# Antibody Fv variants against the pilus assembly protein PilZ

The target is the pilus assembly protein PilZ from Desulfuromonadia.

Target sequence: MEIMEQRRFRRVSFVTESFIAAGNQRLKATLEDLSLRGALLTLAEEPPFAPGDSCSVSIALANSNIVLEFEAEVAHLRGMQVGVKIVRIDLDSMTHLRSIIEFNSAEPDEVRKELSFL

Starting Fv, with VH and VL each numbered sequentially: VH: EVQLVESGGGLVQPGGSLRLSCAASGFTIRNKIMNWVRQAPGKGLEWVGEILKFGPSQTTHYAESVKGRFTISRDDSKNSLYLQMNSLKTEDTAVYYCARLGGSKYDSSGEFIGKPPWGQGTTVTVSS VL: DIVMTQTPLSLSVTPGQPASISCKSSQSLTLFENLTALNWVLQKPGQSPQRLIYEASNRDSGVPDRFSGSGSGTDFTLKISRVEAEDVGVYYCMQILLNPTFGQGTKLEIK

Predicted starting complex, target first:
Amino acid sequence: MEIMEQRRFRRVSFVTESFIAAGNQRLKATLEDLSLRGALLTLAEEPPFAPGDSCSVSIALANSNIVLEFEAEVAHLRGMQVGVKIVRIDLDSMTHLRSIIEFNSAEPDEVRKELSFL
Amino acid sequence: EVQLVESGGGLVQPGGSLRLSCAASGFTIRNKIMNWVRQAPGKGLEWVGEILKFGPSQTTHYAESVKGRFTISRDDSKNSLYLQMNSLKTEDTAVYYCARLGGSKYDSSGEFIGKPPWGQGTTVTVSS
Amino acid sequence: DIVMTQTPLSLSVTPGQPASISCKSSQSLTLFENLTALNWVLQKPGQSPQRLIYEASNRDSGVPDRFSGSGSGTDFTLKISRVEAEDVGVYYCMQILLNPTFGQGTKLEIK
Repeated sequence: MEIMEQRRFRRVSFVTESFIAAGNQRLKATLEDLSLRGALLTLAEEPPFAPGDSCSVSIALANSNIVLEFEAEVAHLRGMQVGVKIVRIDLDSMTHLRSIIEFNSAEPDEVRKELSFL
Repeated sequence: EVQLVESGGGLVQPGGSLRLSCAASGFTIRNKIMNWVRQAPGKGLEWVGEILKFGPSQTTHYAESVKGRFTISRDDSKNSLYLQMNSLKTEDTAVYYCARLGGSKYDSSGEFIGKPPWGQGTTVTVSS
Repeated sequence: DIVMTQTPLSLSVTPGQPASISCKSSQSLTLFENLTALNWVLQKPGQSPQRLIYEASNRDSGVPDRFSGSGSGTDFTLKISRVEAEDVGVYYCMQILLNPTFGQGTKLEIK
């Protein structure tokens, strides 16, 4: 996948349990990677979503009761994978997201600069 | 009652070291961002640094004025936050507060958890 | 660092009258068009600072509804509709988008 528009948002591998919900469906998924702008999720079956669909995502953080939550838009689908773009997020979830990206990045100071593109 | 209590302040000569402690009660610091903020006599508030610990992820950030000299650490089993201050300067003279600066008054499930606490402060005086 | 500029730095108000404090940031504090990383903090005489408003407009517990925060982007305002004697102290705006920074403070006094 080619970097679009200089990418601007570092992606980090961060594998954990997550959920994606749209309409009345809430589906278990595996988070694959994460950035300040989006996430890649893998479902157990072919996703019942289309690009442009609104969804909510919750990411369970291992060894804690904390759940990172955001509203998103389906950006792309490939087999059982769903790529989403973050649309709305509260400050607590944003702080958790930033911390995850910074911890898992080789260049954490560059991650903080990405905030200006949000 | 949600409370933060700082200790370890005192008088120290320039170039010296001092370690501040902050004990939390009524809530756990685990998986929360914790901050140090200081206030020089007669001056405004100045952020000193933060420690972000979130599952296996931990990062620290510092104000430029203290970077390389101050180190923030935490001990989740003791529910405590620490500030190690080395190479102290007279301009480091201040009341030091530990605090939670961010966060909603509600948790992610919508439960009321109150406003984030600030400690009462501990005074550090750096003079010859 | 994001510079936070408060005006006025000192405010003397007759009890029962309104007060308004302005805060301007050197860059936008709004993310995703809905999240604003701006807090207001009050330090009463002889006390530790305490948060008053978070995310520009949300009052913390125990804060009277005569306090209101507003603004987005780079321009923010704290208003007190009717100042009372208990409102004296120094008001700080602060941002938590990046490394937190505070405004200079606005000292509120009763005439």

Every gain, loss and neutral effect reported here, like every structure, is a computational estimate rather than a measurement.

## 1. VH Leu52Glu

Following VH Leu52Glu in CDR-H2, predicted binding is essentially unaltered. Leucine only grazes target Arg98 and Ser99, whereas glutamate hydrogen-bonds to target His96 and Ser99 and lies against the histidine. VH Phe54 meanwhile loses its own contact with that histidine, which may offset the gain. The starting design remains the running best.

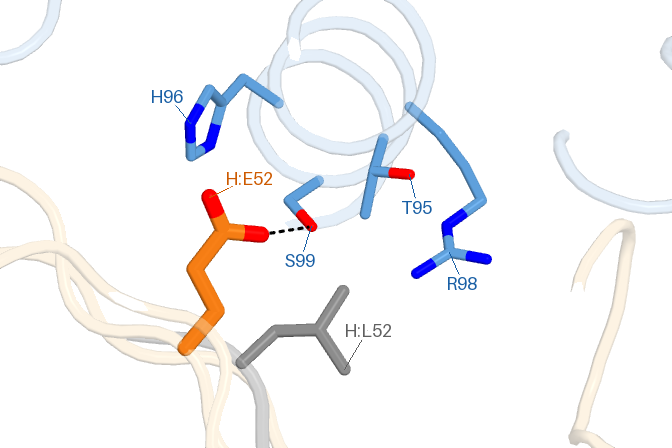
VH Leu52Glu beside target His96, Arg98 and Ser99, with the old side chain gray, the new one orange and target residues blue. The close-ups each come from a single predicted structure, whose polar contacts are dashed; the description keeps to bonds found in a majority of the models.

## 2. VH Ser108Thr

With VH Ser108Thr in CDR-H3, the candidate roughly retains the modelled affinity of the running best. Serine brushes target Val67 and Glu69, while threonine rests against Glu69 and hydrogen-bonds to it. Elsewhere, VL Leu35 loses contact with target Met94. These changes appear to be minor or to cancel, and the mutation is not kept.

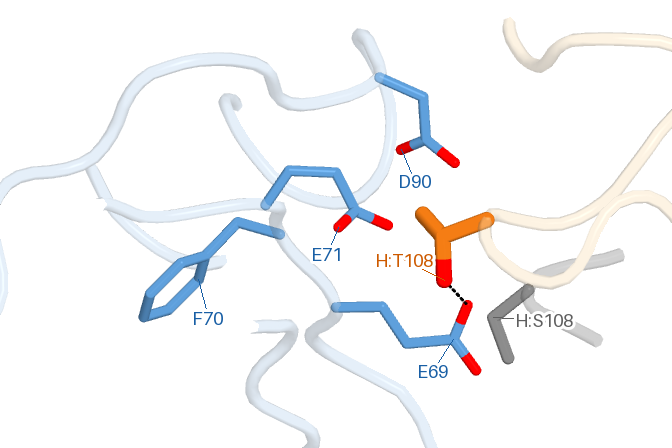
VH Ser108Thr near target Glu69, Phe70 and Glu71, with the old binder superposed on the new pose.

## 3. VH Phe54Leu

In effect, VH Phe54Leu in CDR-H2 pushes predicted binding upward. Phenylalanine contacts target Leu61, Ile66, His96 and Ile100. The smaller leucine settles against target Ser99 and Ile100, and VH Leu52 takes up the contact with His96. The gain comes despite losses elsewhere, including the salt bridge from VH Glu50 to target Arg112, which suggests that the rigid ring fits this site poorly. This candidate becomes the running best.

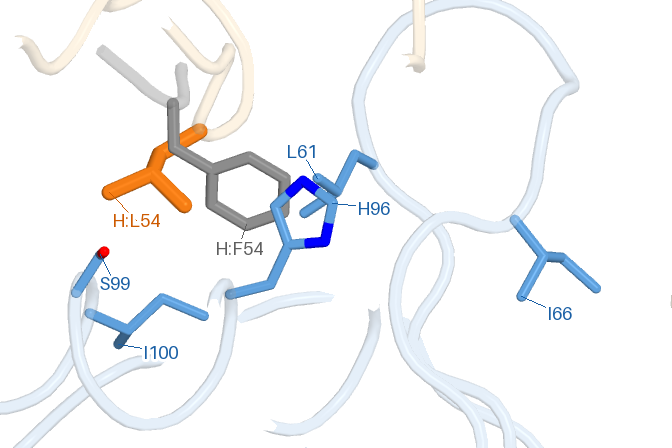
VH Phe54Leu among target Leu61, Ile66, His96, Ser99 and Ile100.

## 4. VH Ile33Tyr

Following VH Ile33Tyr in CDR-H1, computed binding is sharply reduced. Isoleucine sits against the helical target residues Thr95 and His96. The tyrosine candidate cannot be placed reliably, so its contacts are unknown, but a long aromatic side chain plausibly lacks room so close to the helix. Isoleucine stays.

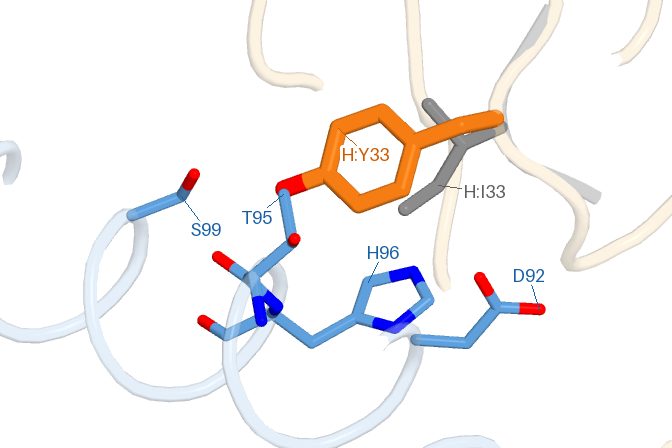
VH Ile33Tyr superposed on the earlier design's pose, near target Asp92, Thr95, His96 and Ser99.

## 5. VL Phe32Tyr

For VL Phe32Tyr in CDR-L1, expected affinity stays about level with the running best. Phenylalanine lies against target Arg37, Ile86, Ile89 and Leu118, and its backbone hydrogen-bonds to that of Leu118. Tyrosine keeps the three aliphatic partners and bonds instead to the backbone of target Leu36. Preserved ring packing probably explains the tolerance, and phenylalanine is retained.

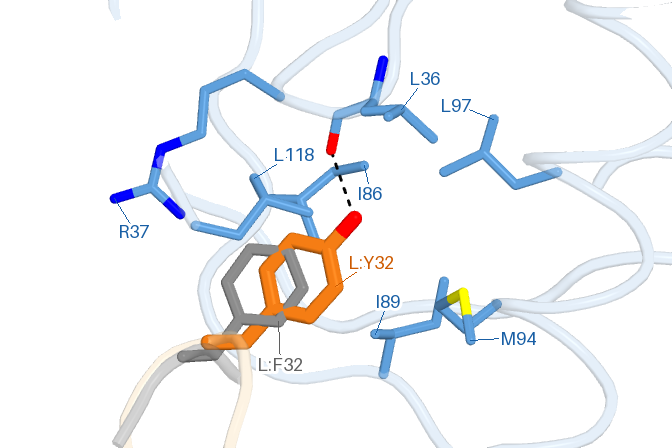
VL Phe32Tyr among target Leu36, Arg37, Ile86, Ile89 and Leu118.

## 6. VL Leu31Trp

VL Leu31Trp in CDR-L1 drives predicted binding steeply downward. Leucine contacts target Met94, and tryptophan additionally reaches target Leu115 and Leu118. Although some neighbours gain contacts, VL Leu35, Ala37 and Leu97 lose their packing with target Ile89, Leu91 and Leu115, respectively. The bulky indole may therefore disturb the fit of the surrounding loops, and it is not carried forward.

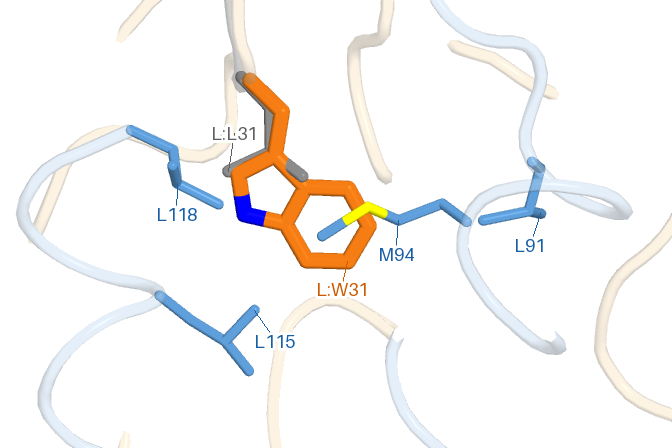
VL Leu31Trp beside target Leu91, Met94, Leu115 and Leu118.

## 7. VL Phe32Trp

Following VL Phe32Trp, modelled binding is reduced. Tryptophan preserves the contacts with target Ile86, Ile89 and Leu118 and exchanges Arg37 for Met94. Like tyrosine, it loses the backbone hydrogen bond to target Leu118, but it forms no replacement of its own. The site seems better matched to a single ring, and the running best is unchanged.

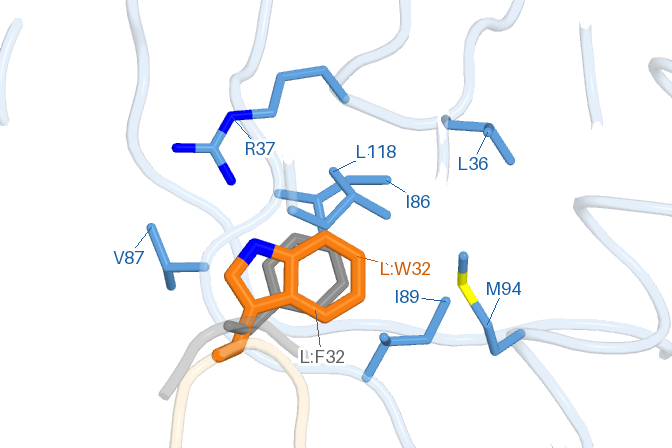
VL Phe32Trp among target Arg37, Ile86, Ile89, Met94 and Leu118.

## 8. VH Leu52Ser

With VH Leu52Ser, predicted affinity is diminished relative to the running best. Leucine now rests on target His96, a contact that serine trades for a hydrogen bond to target Ser99. Glutamate, tolerated here in the starting design, also reaches the histidine, so side-chain length may matter more than polarity. Leucine is kept.

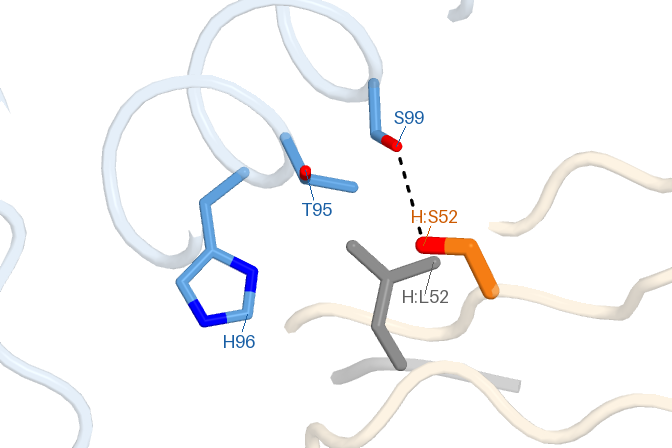
VH Leu52Ser beside target Thr95, His96 and Ser99.

## 9. VL Leu31Tyr

VL Leu31Tyr pushes computed binding far downward. No dependable model of the complex emerges to show what replaces the leucine's contact with target Met94. Taken with the tryptophan result, this suggests that the position has too little space for a large aromatic ring. The candidate is set aside.

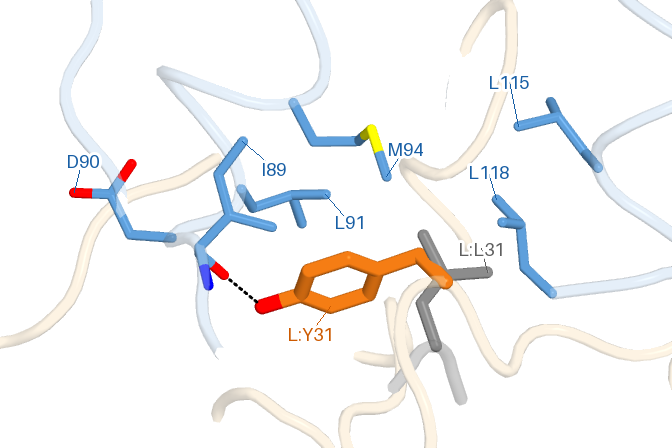
VL Leu31Tyr near target Leu91, Met94, Leu115 and Leu118.

## 10. VL Leu98Trp

Following VL Leu98Trp in CDR-L3, predicted binding is enhanced. Leucine touches target Arg112 and Leu115, and tryptophan keeps both while extending to target Arg98, Glu102 and Val111. Its broad face probably suits a surface formed partly by the aliphatic stems of long charged side chains. Alongside it, VL Asn99 switches its hydrogen bond from target Arg112 to Arg98. The mutation joins VH Phe54Leu in the running best.

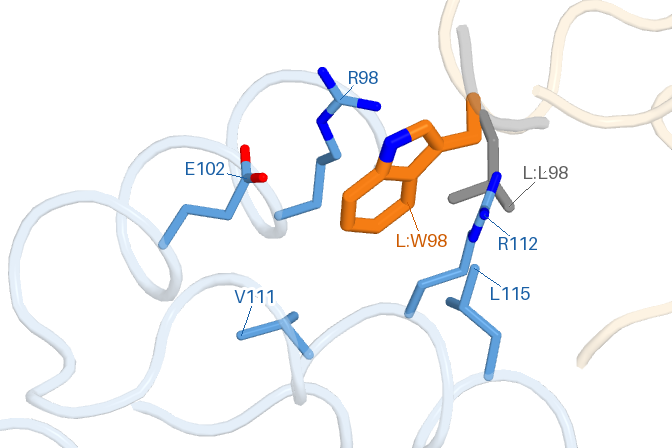
VL Leu98Trp among target Arg98, Glu102, Val111, Arg112 and Leu115.

## 11. VL Phe32Asp

For VL Phe32Asp, modelled affinity falls far below that of the running best. The candidate's placement is too uncertain for contacts to be assigned. Aspartate removes the ring that covers target Ile86, Ile89 and Leu118, and burying its charge among them would presumably be costly, even with target Arg37 nearby. Phenylalanine remains.

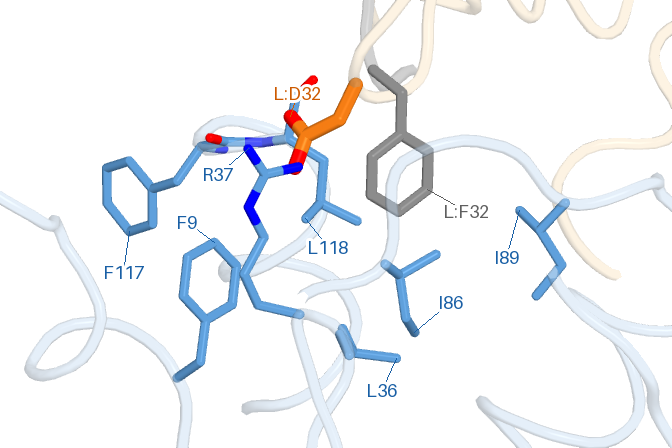
VL Phe32Asp superposed on the earlier design's pose, near target Arg37, Ile86, Ile89 and Leu118.

## 12. VH Leu54Asn

VH Leu54Asn moves expected binding in neither direction. In the current running best, leucine only skims target Leu61, Val67 and His96, and asparagine sits just as loosely by target Leu61, Asn65 and Val67. Tolerance of a polar residue of similar size supports the inference that the earlier gain here reflects removal of the ring. The running best keeps leucine.

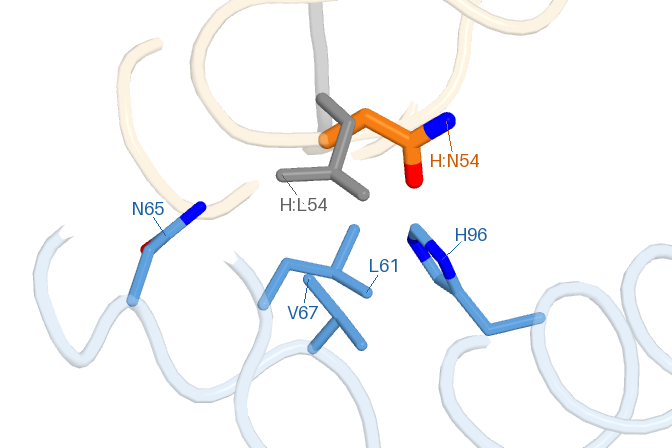
VH Leu54Asn near target Leu61, Asn65, Val67 and His96.

## 13. VL Glu33Ile

Following VL Glu33Ile in CDR-L1, predicted binding is greatly reduced. Glutamate makes only marginal contact with target Leu118, and isoleucine has no consistent partner, so direct contacts do not explain the loss. Nearby, VL Leu31 parts from target Leu115 and VL Leu35 from target Ile89, possibly because the branched residue alters the loop's shape. Glutamate is retained.

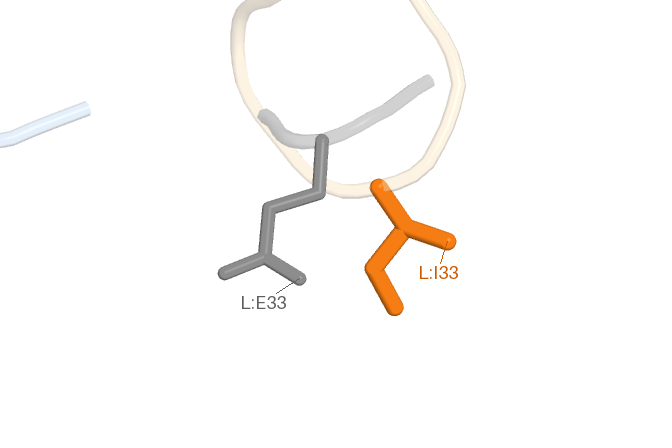
VL Glu33Ile, with no target residue close enough to be drawn.

## 14. VH Ser57Ile

With VH Ser57Ile in CDR-H2, computed affinity improves over the running best. Serine has no stable target contact in this background, whereas isoleucine meets target Phe14, Ile100 and Phe103. Covering this hydrophobic patch is the likely benefit, although a salt bridge also forms between VH Glu50 and target Arg98. The mutation is carried forward.

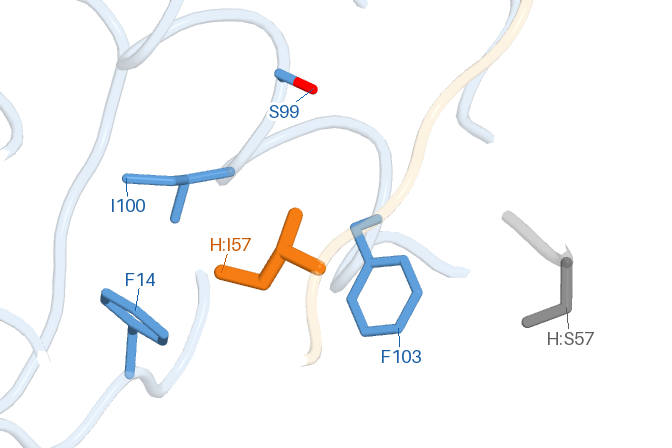
VH Ser57Ile beside target Phe14, Ile100 and Phe103, with the old binder superposed on the new pose.

## The best design and the preferences of PilZ

The best design overall combines VH Phe54Leu, VH Ser57Ile and VL Leu98Trp. Its interface is modelled with confidence, and it is predicted to bind far better than the starting Fv.

Final Fv: VH: EVQLVESGGGLVQPGGSLRLSCAASGFTIRNKIMNWVRQAPGKGLEWVGEILKLGPIQTTHYAESVKGRFTISRDDSKNSLYLQMNSLKTEDTAVYYCARLGGSKYDSSGEFIGKPPWGQGTTVTVSS VL: DIVMTQTPLSLSVTPGQPASISCKSSQSLTLFENLTALNWVLQKPGQSPQRLIYEASNRDSGVPDRFSGSGSGTDFTLKISRVEAEDVGVYYCMQILWNPTFGQGTKLEIK

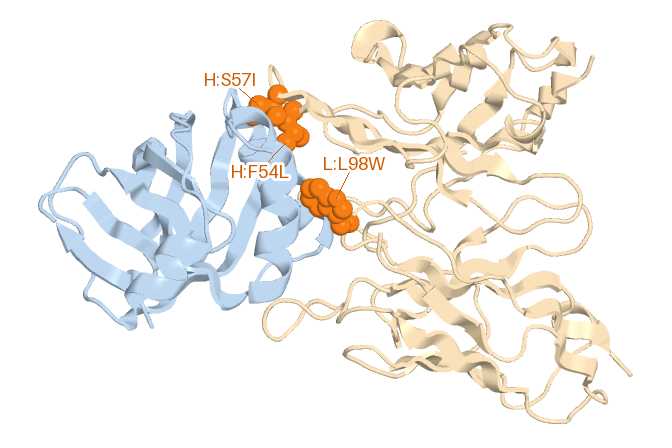
The whole final complex, with the target pale blue, the binder pale orange and the side chains that differ from the start as orange spheres.

The predictions favor nonpolar side chains matched in size to three sites: isoleucine at VH 57 against target Phe14, Ile100 and Phe103; tryptophan at VL 98 across target Arg98, Glu102, Arg112 and Leu115; and phenylalanine or tyrosine at VL 32 among target Ile86, Ile89 and Leu118. In the final model, salt bridges from VH Glu50 to target Arg98 and from VH Arg100 to target Asp92 accompany this packing.

Along the target helix bearing Met94, Thr95 and His96, they favor moderate size: leucine at VL 31, isoleucine at VH 33, leucine or asparagine at VH 54, and a residue at VH 52 long enough to reach the histidine. They disfavor aromatic bulk at VL 31, VH 33 and VH 54, serine at VH 52, tryptophan or aspartate at VL 32, and isoleucine in place of VL Glu33, even though that glutamate hardly meets the target.